# Fitting a nanobody to a phage tail fiber protein

The surface in question is a short stretch of helix and the loop that follows it, on a phage tail fiber protein from Pseudomonadota. Tryptophan, methionine, leucine and proline form a greasy patch there, with aspartates alongside and another helix nearby. The binder is a 123-residue nanobody. All structures and binding outcomes here are computed rather than measured, and they could be mistaken.

Target: MFYSKSTGGFYDPEIHGEREIEVVQTDPDTGETIDRWMEMNPDTKIPADAVEITAEEHVALLAGQSAGQRIGSDAGGYPVLIDPPPPTAAELSAAIRAERNARLAACDWTMLPDAPLSAAQVSSWQTYRQALRDLTDQAGFPAAVVWPVAP

Starting nanobody: QVQLQESGGGLVQAGDSLRLSCAASGRTSSLKVMGWFRQAPGKEREFVAASSGIDIYADSVKGRFTISRNNAKNTVYLQMNSLKPEDTAVYYCVALRLDPDDDDDGLTEETYWGQGTQVTVSS

Numbering runs sequentially along each chain, without an antibody numbering scheme. Substitutions are always in the binder, and each variant is built on the running best and compared with it.

At the start, binder V33, I56, V94 and L96 cover the target's W109, M111 and L112. Framework residues meet the target's loop: F37 rests on D114, R45 forms a salt bridge with it, and F47 lies against P116.

## CDR1 and CDR2 along the helix

Q: Before I order S52N+I54A+D104S+T111K, does it hurt binding?

A: Yes, predicted binding suffers badly, and no reliable pose emerges. In the starting binder, S52 hydrogen-bonds to the backbone of target A105, A106 and W109. Binder I54 leans on target A106, T111 rests on target P113, and D104 grazes target R133. Asparagine may crowd the serine's site, but four simultaneous changes leave the cause open.

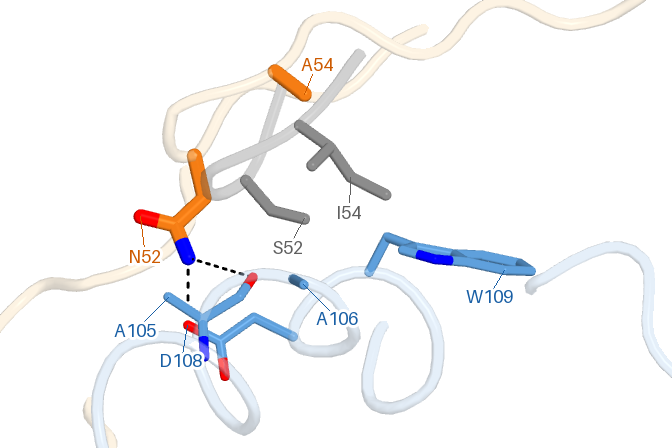
S52N and I54A beside target A105, A106, D108 and W109, with old side chains gray, new ones orange and target residues blue. Only one of the repeated predictions is pictured each time, with dashes for its possible hydrogen bonds; only those that persist from model to model count as bonds in the text.

Q: Does the binder do better with S52V alone?

A: No, it is predicted to do far worse, with no dependable pose. Valine replaces serine's hydroxyl with a branched, nonpolar group right beside the target's backbone, D108 and W109. This spot probably suits a small, polar side chain.

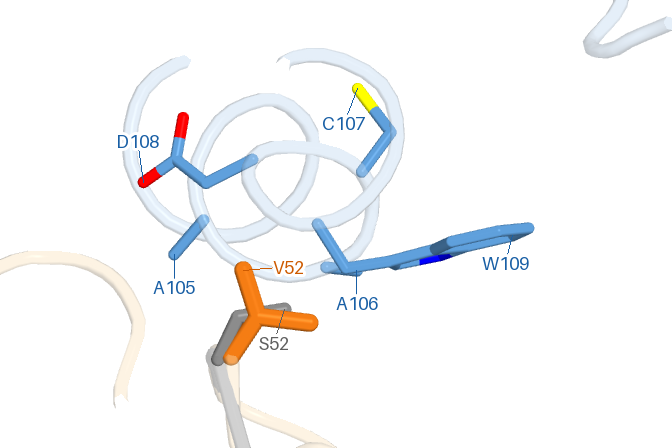
S52V laid onto the earlier design's pose, near target A105, A106, D108 and W109.

Q: Hey, V33A+S52A+I56P+T111G: good idea or bad idea?

A: Bad idea; predicted binding drops sharply and no convincing pose remains. Binder V33 normally touches target D108, W109 and L112, while I56 lies against W109. These substitutions trim the packing there and at target P113, remove the S52 hydroxyl and constrain CDR2 with proline. Any of these could be responsible.

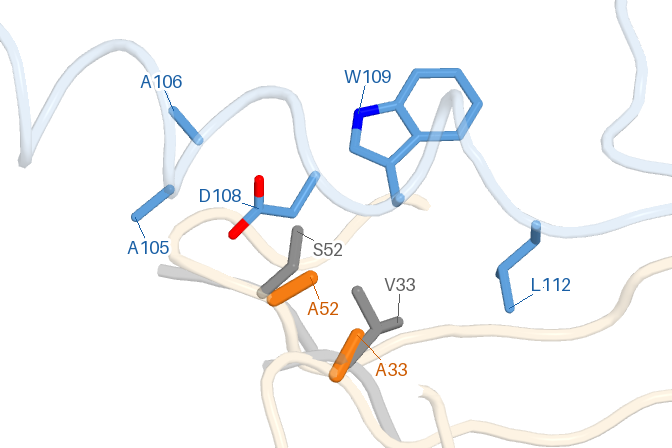
S52A and V33A laid onto the earlier design's pose, near target A105, D108, W109 and L112.

Q: How should K32L rank against the running best?

A: Far below it, by prediction, with no trustworthy pose. Binder K32 lies against target D108. Lysine's slender, flexible chain and positive tip plausibly suit that acidic neighbor, whereas leucine is branched and uncharged.

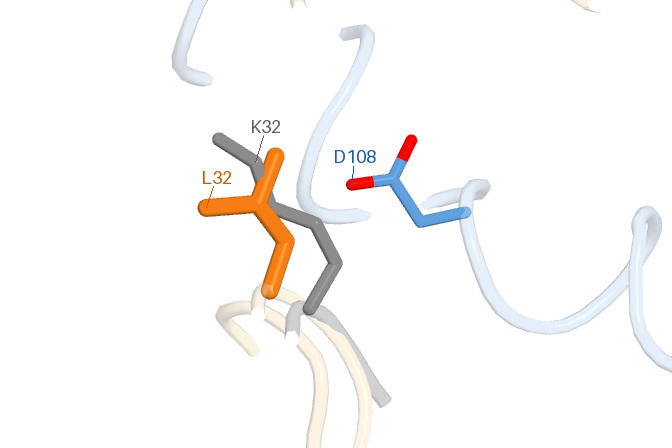
K32L beside target D108.

## CDR3 and the neighboring helix

Q: What's the likely effect of D105G?

A: Likely no real change in predicted binding. Binder D105 only brushes target Q130 and R133, and glycine makes no lasting contact. Meanwhile, binder D103 picks up a salt bridge with target R100, which may offset any small loss. The starting design remains the running best.

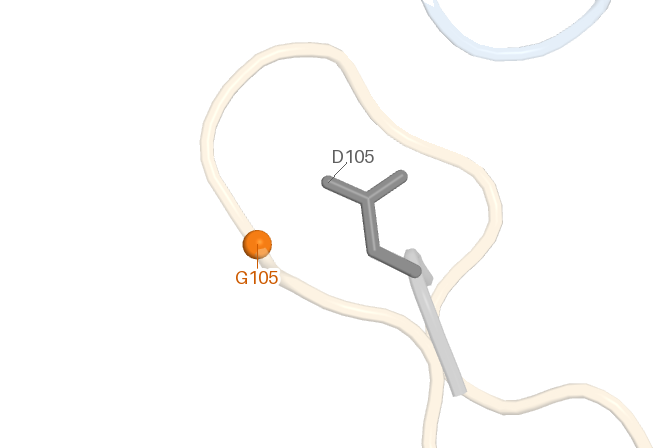
D105G, with the old binder laid onto the new pose and no target residue close enough to draw.

Q: Would ordering I54K+D99E+D102E+L107E cost me any binding?

A: No, it is predicted to help, and all four substitutions carry forward. Binder L107 has no stable contact, but E107 lies against target R133 and forms salt bridges with both R129 and R133. Binder E99 and E102 make no lasting contacts, and K54 only skims target A106 and W109, giving up the isoleucine's packing.

Elsewhere, binder D104 gains a salt bridge with target R100, and the D105 backbone hydrogen-bonds to target Q130. Binder G53 gains a backbone hydrogen bond with target A105, while S52 loses its bond to target W109. Placing an acid between two arginines is an attractive explanation for the gain, but no variant isolates L107E.

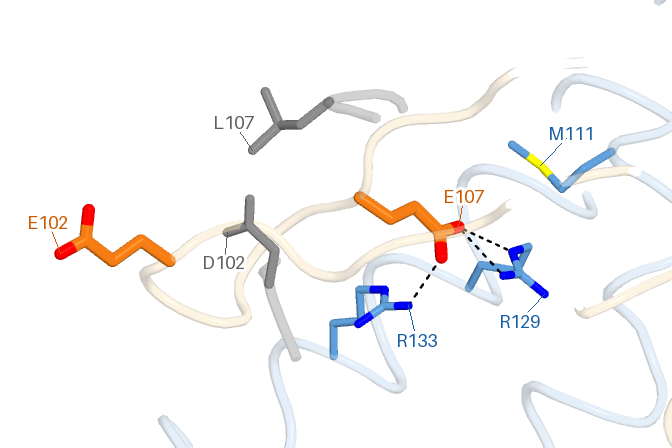
L107E and D102E, with the old binder laid onto the new pose, near target M111, R129 and R133.

## The greasy patch and its rim

Q: Is binding better with A50W+L98Y+D105Q+T111F?

A: No, the prediction is much worse, without a reliable pose. Binder A50 sits at the edge of target W109 and L112, L98 rests on target D108 and M111, and T111 meets target P113. Three aromatic rings may be too much for these spaces. D105Q also changes the residue whose backbone meets target Q130, so blame cannot be assigned.

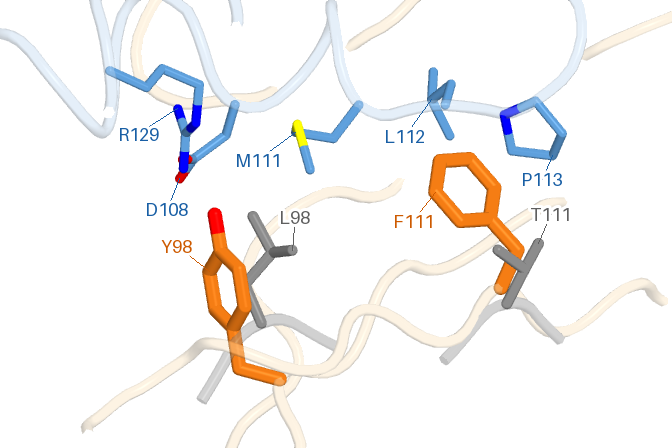
L98Y and T111F laid onto the earlier design's pose, near target D108, M111, L112 and P113.

Q: K32R+V33M+L96F+G106D: good move or bad?

A: Bad; computed binding falls steeply, and no credible pose appears. Binder K32, V33 and L96 together cover target D108, W109, M111 and L112, and all three grow. G106D adds a side chain where the binder passes close to target R133. Crowding is a reasonable guess. Arginine keeps the charge at position 32, but this group cannot show whether it is tolerated alone.

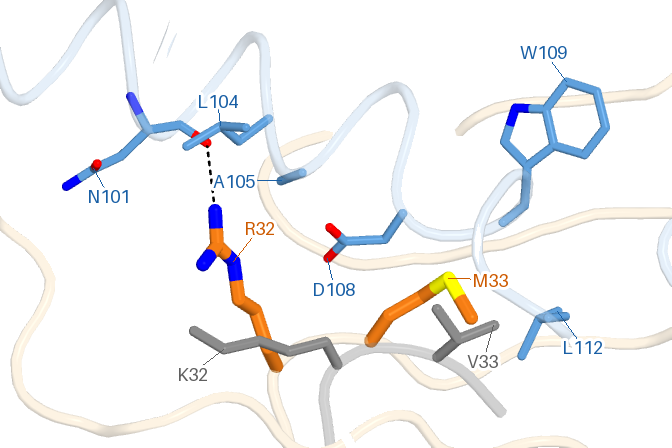
V33M and K32R near target A105, D108, W109 and L112.

## The acidic stretch of CDR3

Q: Where does D105N rank against the running best?

A: Level with it in predicted binding, so it is not kept. Binder N105 retains the backbone hydrogen bond to target Q130 and adds hydrogen bonds with target R133, D134 and D137. An amide should suit those aspartates better than another acid does. Yet exposed hydrogen bonds compete with water, which may explain why they bring no benefit.

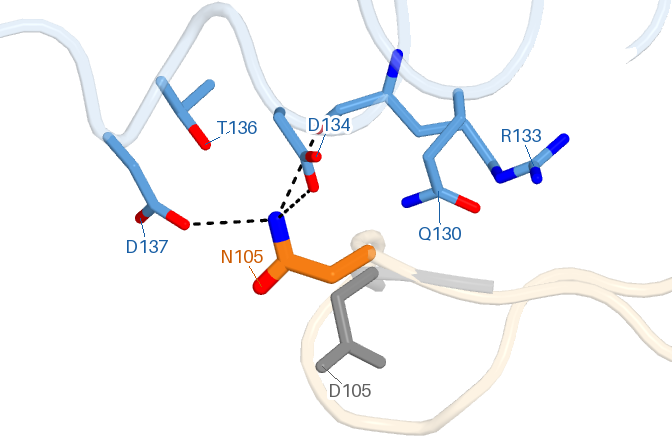
D105N near target Q130, R133, D134 and D137.

Q: What should we expect from D104E?

A: Little change in predicted binding, and the running best stands. Binder D104 forms salt bridges with target R100 and R133, whereas the longer E104 holds no steady contact. Binder S52 regains its hydrogen bond to target W109, and G53 loses its bond to target A105. The level result suggests that these particular salt bridges are not essential.

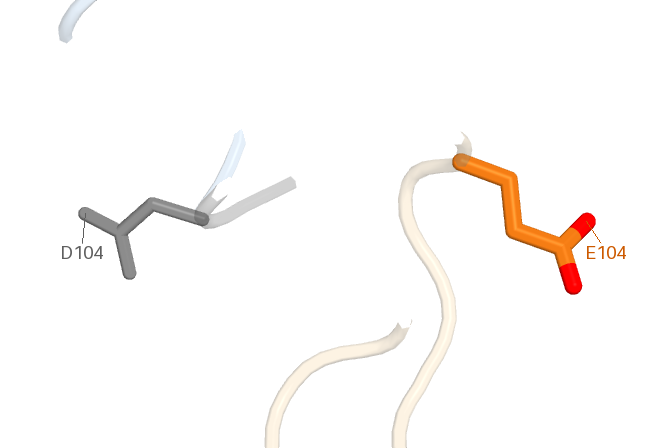
D104E, with the old binder laid onto the new pose and no target residue near enough to show.

## The CDR2 turn

Q: Before S52R+G53F+L98F+G106L goes on the order sheet, does it hurt binding?

A: Yes, severely in the prediction, and no dependable pose is found. Binder S52 and G53 both hydrogen-bond to the backbone of target A105, L98 covers target D108 and M111, and G106 grazes target R133. Every replacement is bulkier, so clashes are plausible. Position 52 is a suspect given S52V, though the effects cannot be separated.

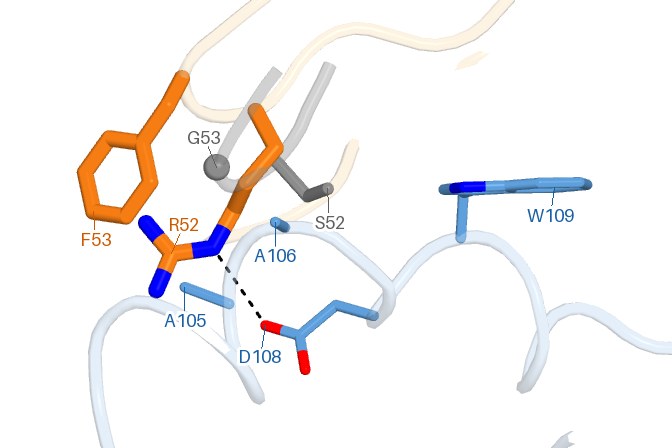
S52R and G53F near target A105, A106, D108 and W109.

Q: Does G53V improve binding?

A: Yes, predicted binding is better, and G53V joins the running best. Glycine's backbone hydrogen bond to target A105 gives way to valine packing against target A105 and A106. Two alanines offer a small nonpolar surface that a compact side chain can plausibly cover. Binder S52 also loses its hydrogen bond to target A105, so that bond appears dispensable even though replacing the serine fares poorly.

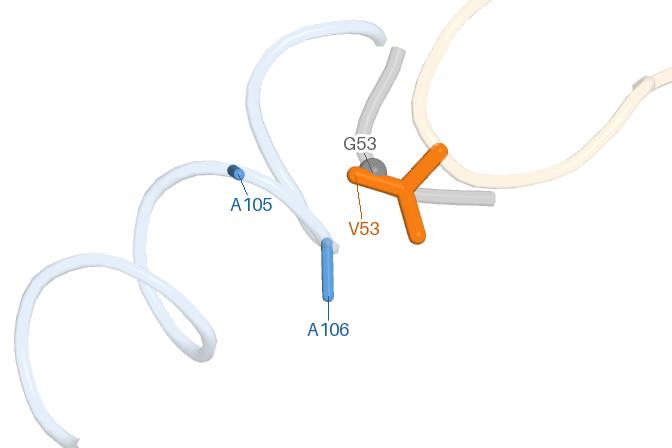
G53V beside target A105 and A106.

## Across CDR3 and CDR1

Q: Hey, D105N with V53 now in place: good idea or bad?

A: Neither, really. Predicted binding holds steady, and D105 stays. Binder N105 again hydrogen-bonds with target Q130, R133, D134 and D137, while binder D104 loses its salt bridge with R133. As before, extra polar contacts bring no net gain.

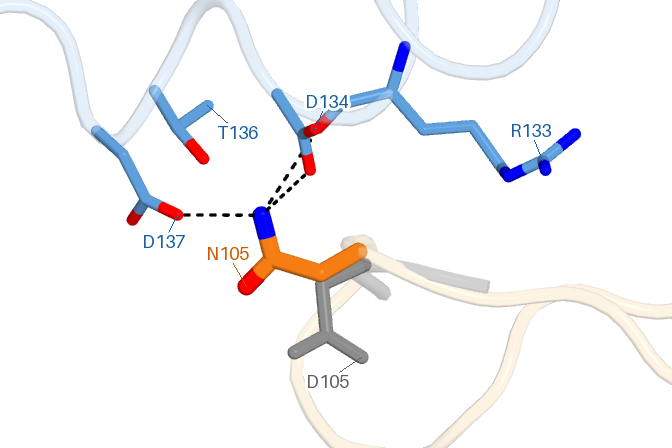
D105N near target R133, D134 and D137.

Q: How does V33M+V94W+D105Y+T111Y rank against the running best?

A: Far below in the prediction, with no credible pose. Binder V33 and V94 both touch target L112, and T111 touches neighboring P113. Methionine, tryptophan and tyrosine may overfill this region, while Y105 adds another ring near target Q130. No single substitution can be blamed.

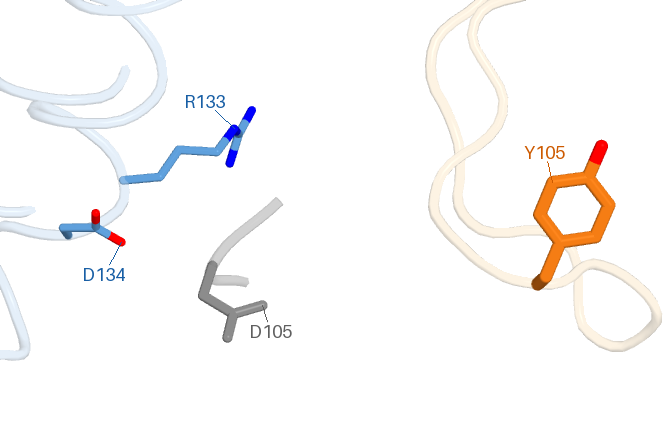
D105Y laid onto the earlier design's pose, near target R133 and D134.

Q: What's the likely effect of S29F?

A: Essentially none on predicted binding, so it is left out. Neither serine nor phenylalanine at this CDR1 position makes a lasting contact, and the ring presumably has nothing on the target to cover.

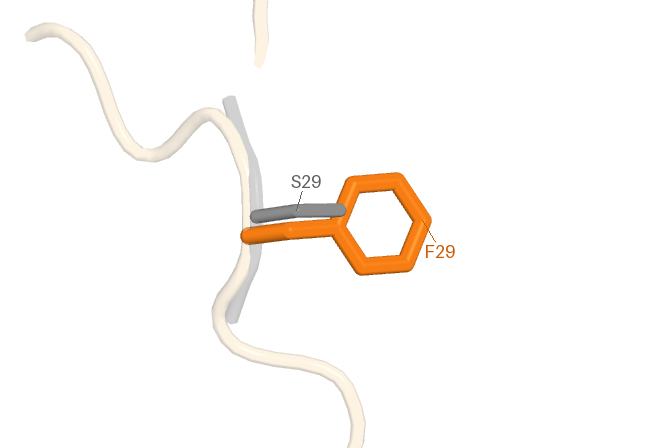
S29F, with no target residue close enough to draw.

## What this target wants

The best design overall carries G53V+I54K+D99E+D102E+L107E. It is predicted to bind better than the start, with moderate confidence in its modelled interface.

Final nanobody: QVQLQESGGGLVQAGDSLRLSCAASGRTSSLKVMGWFRQAPGKEREFVAASSVKDIYADSVKGRFTISRNNAKNTVYLQMNSLKPEDTAVYYCVALRLEPDEDDDGETEETYWGQGTQVTVSS

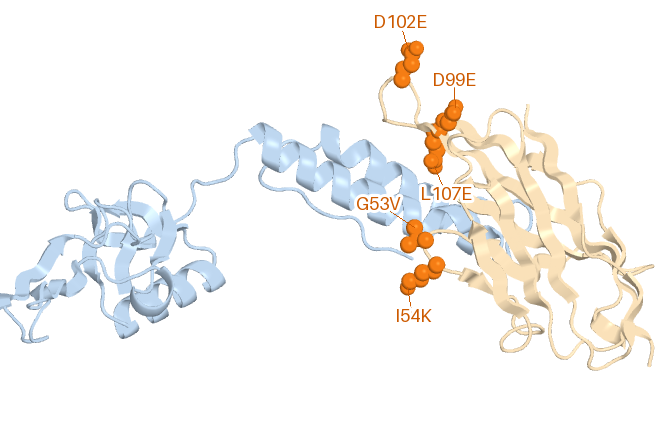
The final complex, with the target pale blue, the binder pale orange and side chains that differ from the start as orange spheres.

The predictions favor keeping aliphatic side chains at binder V33, I56, V94, L96 and L98 over the target's W109, M111 and L112, with T111 against target P113. Framework F37, R45 and F47 cover target D114 and P116, though they are never varied here. Along the helix, the favored residues are binder K32 beside target D108, a small polar serine at 52, and a compact valine at 53 against target A105 and A106.

On the basic flank, the predictions favor an acidic CDR3. Binder E107 pairs with target R129 and R133, although its benefit is seen only within a group of substitutions. Binder D104 reaches target R97, R100 and R133, but glutamate there does about as well. Extra hydrogen bonds at binder 105 and a ring at 29 offer no predicted gain.

The clearest substitutions to avoid are S52V and K32L, each predicted to be very damaging alone. The predictions also disfavor enlarging or trimming several residues around the greasy patch at once.